Q: An arginine on one of the target's helices meets an aspartate, a serine, a lysine and a tyrosine from a 71-residue minibinder. The target is a bacterial candidate response regulator, CheY.

Target sequence: MLKPILLVEDDKRDLELTLVALERSKLSNEVIVVRDGAQALDYLNREGDFRAREEGNPAVILLDLKLPKVNGLEVLQQVRSSTQLRSIPVVMLTSSQEESDVVKSYELGVNAYVVKPVEFKQFVAAIADLGIFWAVLNEPPPGSMKAMRRYE

Starting binder: GHKKKLKALQKKFKKLAKEAKKDDDLKDTAEKLEKLLDKDLQIFLDGDSSFEKSMKYMQKTYDMLDKIYNQ

Predicted structure:
């Protein structure tokens, strides 16, 4: 059974655009949507509304930087400080390259950055850093899989 | 005014969506994006969104389809 993708996004309009991109990618993973950082931490720690969820970490966290209650940087910091959560791949969703650069300065091991709006080729490129799955796509991202993995 | 600008962007989007829908690979995506764009305009017309926010998201929706169609 595939591990879910945890999508943390407050804005309904950004959420809908991101879901379109995920659907186009044709990934089979269940997408769990939460709307703030506190819900994200509850999911990750199996607390609150998520106390009964199955044991295990998501395959990846798609984490919006600007979130109410507990913001994305705070979520990231808690994930990386936790023995149980620190290895989870994190893709940061930001409003600009400048915001991505600010998060990079914290050196918290973010696996990829995506400037919103999320779109198919940008998303696939970001996920390619996590694996080699994309070599067989009919329309693979330009250079992302081949640039990361030599085909010998 | 603001309403005119948003409707102009909607018209521009629908022209692009019409072309994108001719491609079977893009048709489903174009239809979903069109629905989202129409919703963004309606939220503005209902008074539930500012011009700046509705313009921002309608532009994002257009840009997404444009990138998909031209790449």
């Amino acid at each position: 059974m595939l591990k879910p993708i945890l999508l943390v996004e407050d804005d309904k309009r950004d959420l809908e655009l991101t879901l379109v991109a995920l659907e186009r990618s044709k990934l089979s993973n269940e997408v769990i949507v939460v709307r703030d950082g506190a819900q994200a931490l509850d999911y990750l720690n199996r607390e609150g509304d998520f106390r009964a969820r199955e044991e295990g970490n998501p395959a990846v966290i798609l984490l919006d930087l600007k979130l109410p209650k507990v913001n994305g940087l705070e979520v990231l910091q808690q994930v990386r400080s936790s023995t149980q959560l620190r290895s989870i791949p994190v893709v940061m969703l930001t409003s600009s390259q400048e915001e991505s650069d600010v998060v990079k300065s914290y050196e918290l091991g973010v696996n990829a950055y995506v400037v919103k709006p999320v779109e198919f080729k940008q998303f696939v490129a970001a996920i390619a850093d996590l694996g080699i799955f994309w070599a067989v796509l009919n329309e693979p991202p330009p250079g992302s899989m081949k640039a990361m993995r030599r085909y010998e | 005014g603001h309403k005119k600008k948003l409707k102009a962007l909607q018209k521009k989007f629908k022209k692009l969506a019409k072309e994108a829908k001719k491609d079977d690979d893009l048709k489903d995506t174009a239809e979903k994006l069109e629905k989202l764009l129409d919703k963004d305009l309606q939220i503005f017309l209902d008074g539930d969104s500012s011009f700046e926010k509705s313009m921002k998201y309608m532009q994002k929706t257009y840009d997404m389809l444009d990138k998909i169609y031209n790449q």

How do they fit together?

A: All structures and outcomes here are computed, not measured. That arginine is target R13. The binder's second helix runs past target R13, E16, V20 and E23, and its third covers target D14, L17 and P117. Each binder mutant is compared with the baseline, the best design so far.

Q: What does K to Q at position 60 do?

A: Computed binding goes down. Binder K60 forms a salt bridge with target D14 and rests against L17 and P117, whereas the mutant cannot be placed reliably. Neutral glutamine probably misses the charge pairing.

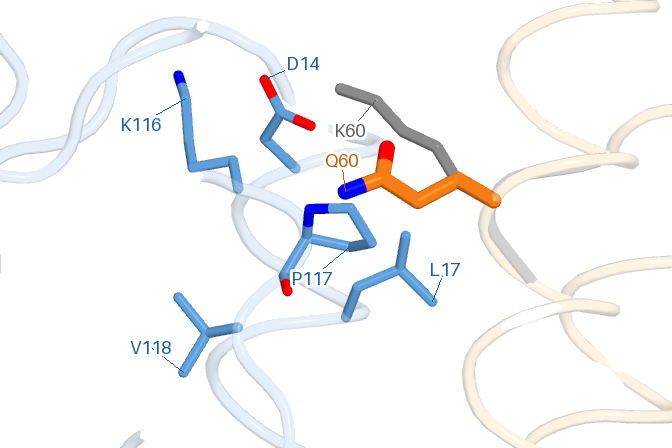
K to Q at position 60, with the old side chain gray, the new one orange, and target residues including D14, L17 and P117 blue. Dashes in these pictures mark polar contacts in a single prediction; the discussion ignores those that don't recur across predictions.

Q: And I to L at position 68?

A: It ranks higher and becomes the baseline. Both side chains lie against target R24, but leucine's shape may fit better. Binder T29 gains a hydrogen bond to that arginine, while binder K53 loses its backbone hydrogen bond with target R13.

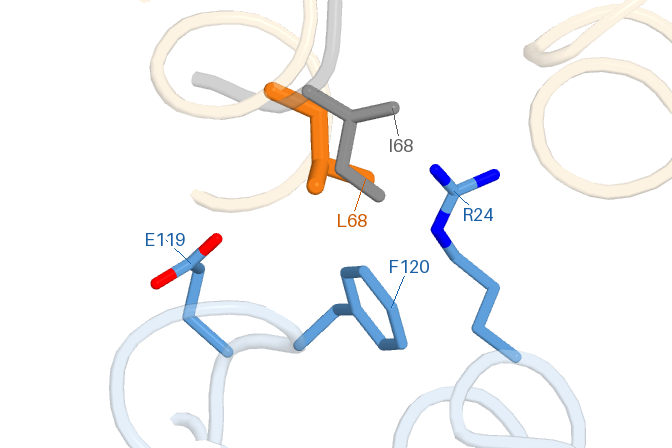
I to L at position 68, with target R24, E119 and F120.

Q: What about K to Y at position 32?

A: Predicted binding is about the same, so the baseline stays. A salt bridge to target E23 gives way to packing against V20. This exchange and several contact shifts elsewhere may cancel out.

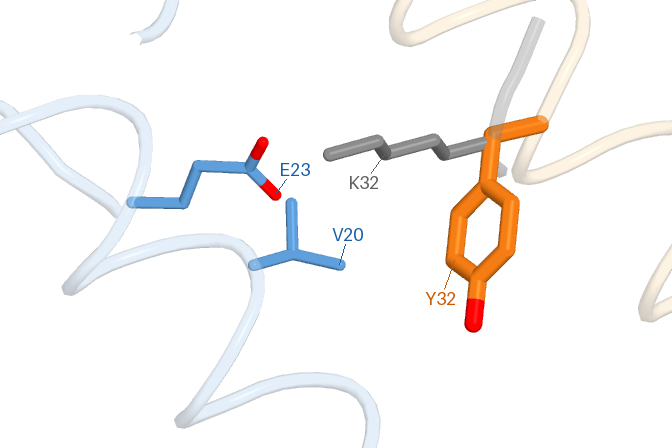
K to Y at position 32, with target V20 and E23.

Q: Suppose D to N at position 25, I to K at position 43 and Y to S at position 57 come together?

A: The mutant ranks lower, and its placement is uncertain. In the baseline, binder D25 has a backbone hydrogen bond with target R24, binder I43 grazes target R13, and binder Y57 contacts target D11 and R13. No single edit can be blamed.

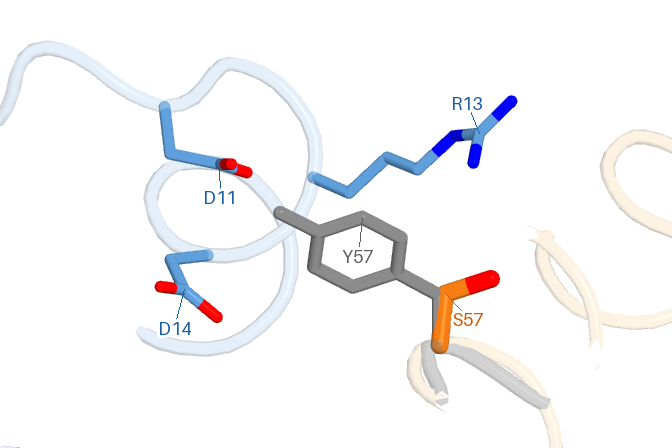
Y to S at position 57, with target D11, R13 and D14.

Q: How does L to E at position 26 fare?

A: It is a poorer predicted binder, with no dependable pose. Binder L26 only brushes target R24, so contacts explain little.

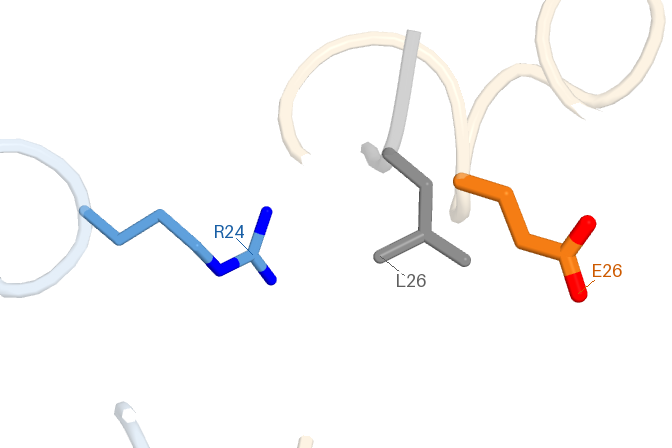
L to E at position 26, with target R24.

Q: And I to D at position 43?

A: Computed binding drops sharply. Binder I43 hardly reaches target R13, and the mutant has no clear docking. Aspartate's poor fit in helices may outweigh any attraction to arginine.

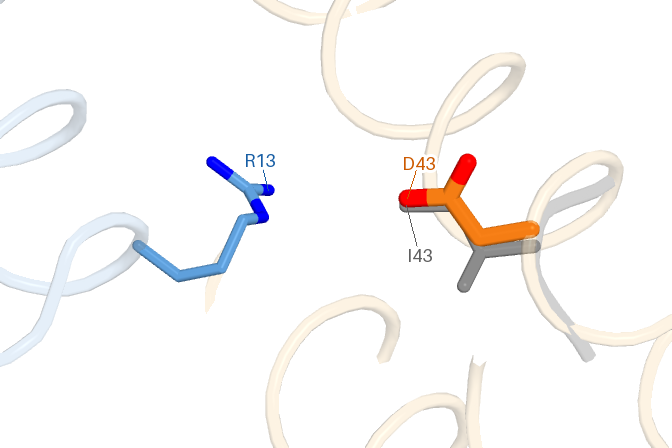
I to D at position 43, with target R13.

Q: What follows from D to S at position 23?

A: The edit is computed to be favorable and is kept. Neither residue in this binder loop steadily touches the target, suggesting an indirect effect. Binder K53 regains its backbone bond with target R13, and binder T61 settles against target L17.

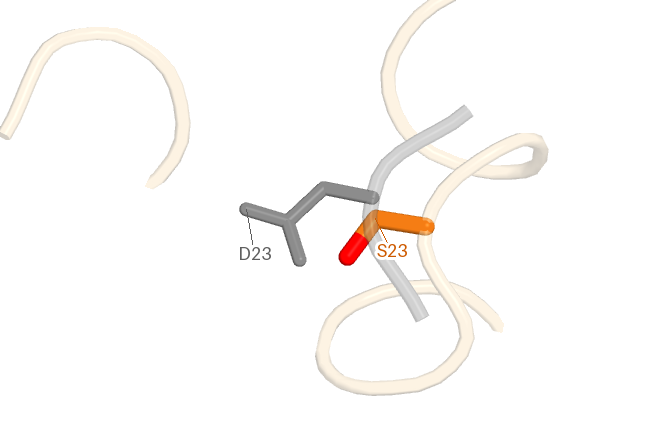
D to S at position 23, with no target residue close enough to draw.

Q: What about K to E at position 53?

A: It ranks far lower. The baseline has that backbone bond with target R13, but the mutant's position is unresolved. Repulsion from target D11 is possible in this setting, though the contacts don't establish it.

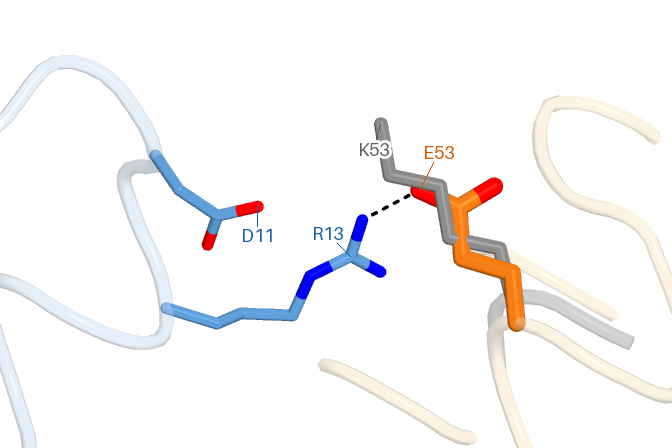
K to E at position 53, with target D11 and R13.

Q: And L to D at position 36?

A: It is predicted to bind much worse, without a trustworthy pose. Binder L36 leans on target E16, so aspartate probably replaces packing with repulsion between like charges.

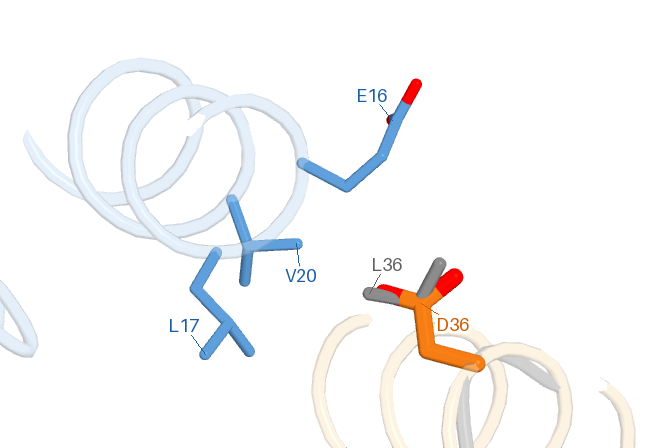
L to D at position 36, with target E16, L17 and V20.

Q: How about T to I at position 61?

A: Computed binding falls steeply. Binder T61 sits against target L17, and the mutant finds no convincing fit. The larger isoleucine may be awkward in this particular baseline.

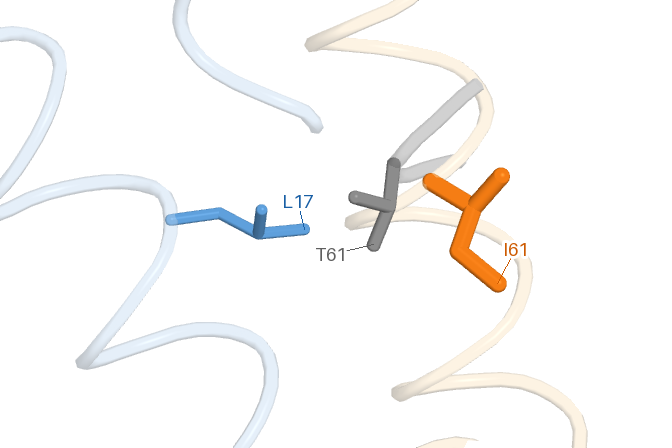
T to I at position 61, with target L17.

Q: What does L to V at position 33 do?

A: It gives a much poorer predicted binder, of uncertain placement. Binder L33 makes a hydrophobic contact with target V20. Valine is shorter and less suited to helices, and either could matter.

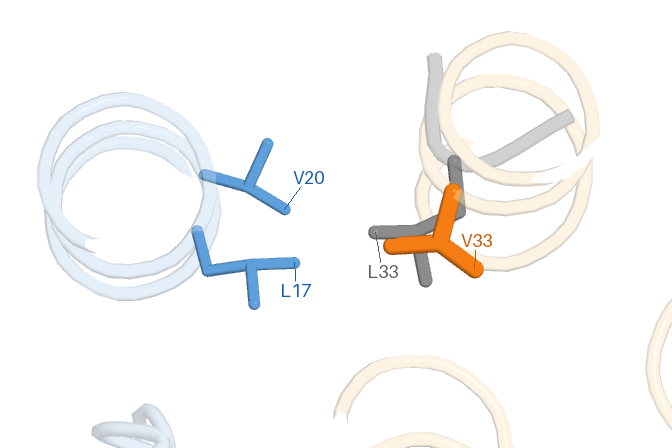
L to V at position 33, with target L17 and V20.

Q: And D to E at position 40?

A: Computed binding goes up, and the edit carries forward. The salt bridge to target R13 persists, perhaps eased by glutamate's longer reach. Binder Y57 gains packing on target L17 but loses its hydrogen bond to D11. Binder T29 also loses packing on target R24, and binder K53 its backbone bond with target R13.

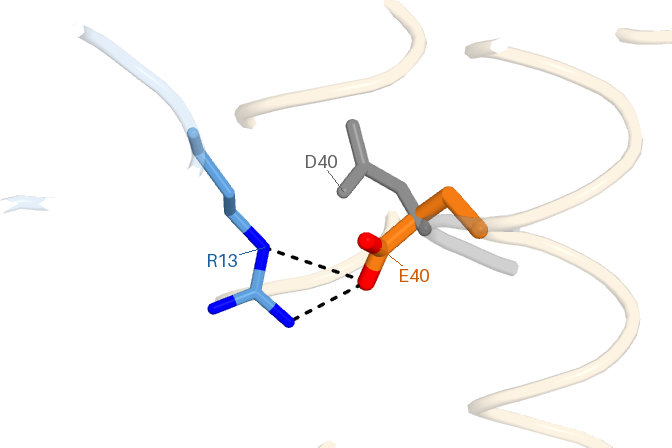
D to E at position 40, with target R13.

Q: What about Q to I at position 71?

A: That is computed to be strongly unfavorable, leaving no reliable pose. The binder's terminal Q71 rests on target K121 and hydrogen bonds to it. Isoleucine's side chain cannot form such a bond, which may explain the loss.

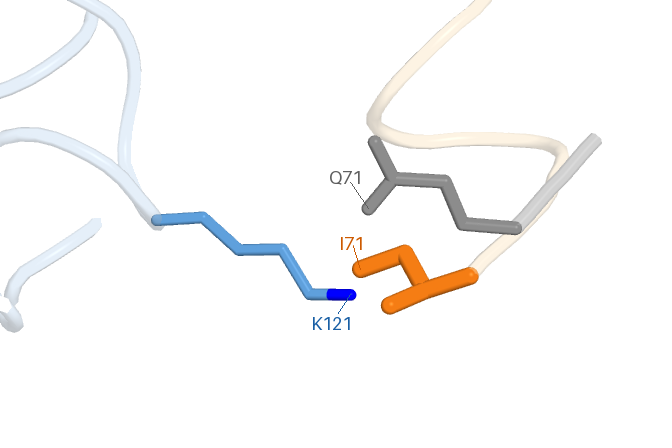
Q to I at position 71, with target K121.

Q: What happens with K to E at position 53, M to Y at position 55 and T to I at position 61 together?

A: This mutant is predicted to bind better and becomes the baseline. Before and after, binder positions 53 and 61 only skim target R13 and L17 respectively, and position 55 has no lasting contact. Binder S49 loses its hydrogen bond to target R13, so contacts don't explain the gain. Two of these edits rank far lower alone, but that comparison predates binder E40, so Y55 cannot take sole credit.

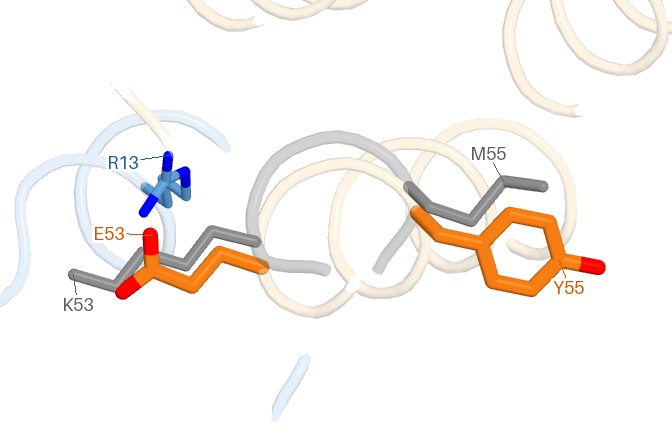
K to E at position 53 and M to Y at position 55, with target R13.

Q: And M to R at position 64?

A: It ranks lower. Binder M64 covers target L17, whereas arginine hydrogen bonds to the backbone of target V118 and lies against E119. These contacts apparently fail to replace the hydrophobic one.

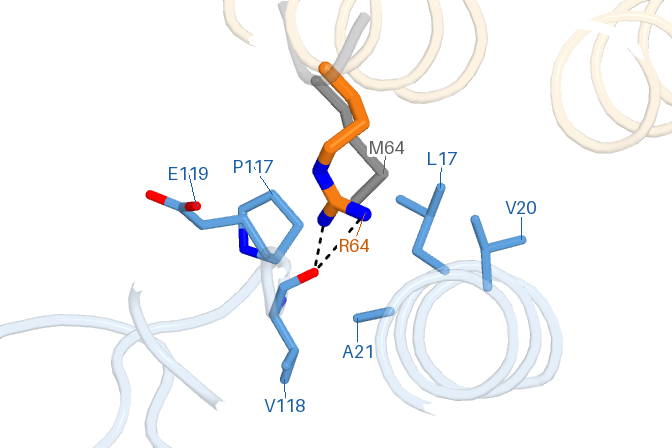
M to R at position 64, with target L17, V118 and E119.

Q: How about Y to W at position 57, K to W at position 60 and L to Y at position 68?

A: Predicted binding is far worse, with no settled pose. The original residues pack against target R13, L17, P117 and R24, and binder K60 pairs with target D14. Added bulk or lost charge could be responsible, but the edits cannot be separated.

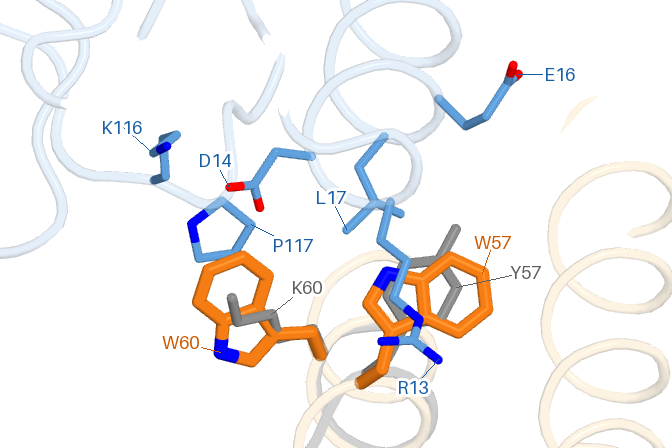
Y to W at position 57 and K to W at position 60, with target R13, D14, L17 and P117.

Q: What does T to I at position 29 do?

A: Computed binding goes down. Binder T29 lightly touches target V20 and R24. Isoleucine packs against that valine while binder L33 loses contact with it, suggesting competition for the same surface.

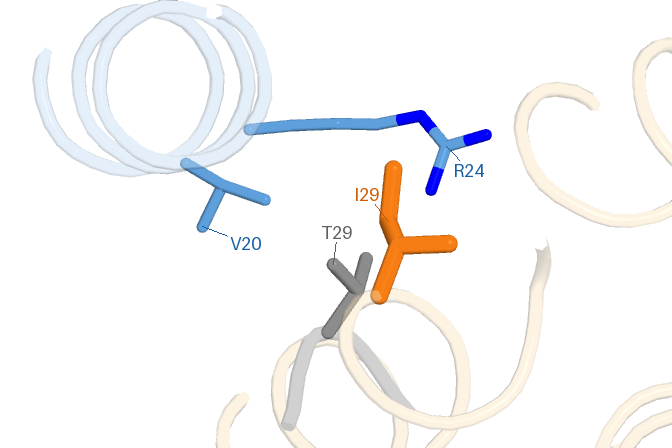
T to I at position 29, with target V20 and R24.

Q: And Y to E at position 57?

A: It ranks far lower and cannot be positioned with confidence. Binder Y57 lies across target R13 and L17. Glutamate probably sacrifices the ring's packing while bringing negative charge near target E16.

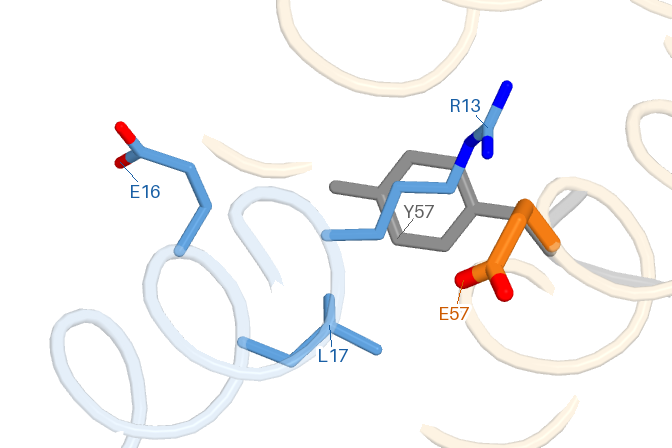
Y to E at position 57, with target R13, E16 and L17.

Q: Which design is best overall?

A: The last baseline, carrying S23, E40, E53, Y55, I61 and L68, is predicted to bind far better than the start, with a confidently modelled interface.

Its sequence: GHKKKLKALQKKFKKLAKEAKKSDDLKDTAEKLEKLLDKELQIFLDGDSSFEESYKYMQKIYDMLDKLYNQ

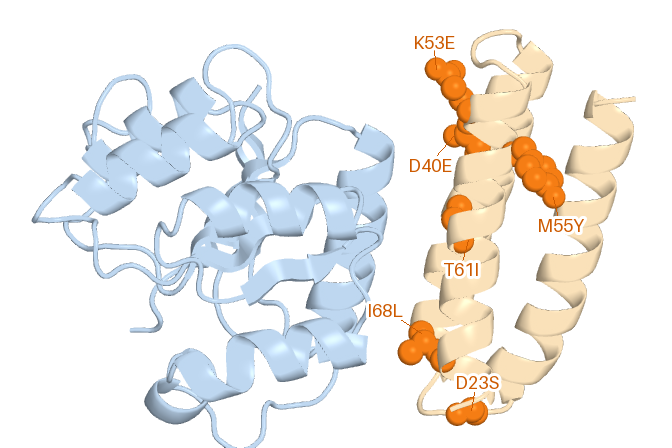
The final complex, with the target pale blue, the binder pale orange and side chains that differ from the start as orange spheres.

Q: What does this target want from a binder?

A: The predictions favor hydrophobic packing bordered by complementary charges. Binder Y57 and M64 cover target L17, and binder leucines 33, 36 and 68 meet target V20, E16 and R24 respectively. Around them, the predictions favor glutamate at binder position 40 for target R13, lysine at 60 for target D14, and polar glutamine at 71 for target K121. Binder D25 and K32 pair with target R24 and E23, although position 32 also tolerates tyrosine.

They disfavor acidic side chains at binder positions 26, 36, 43 and 57, valine at 33, arginine at 64, and isoleucine at 29 or 71. Edits at binder positions 53 and 61 depend on the surrounding sequence and are best judged in combination.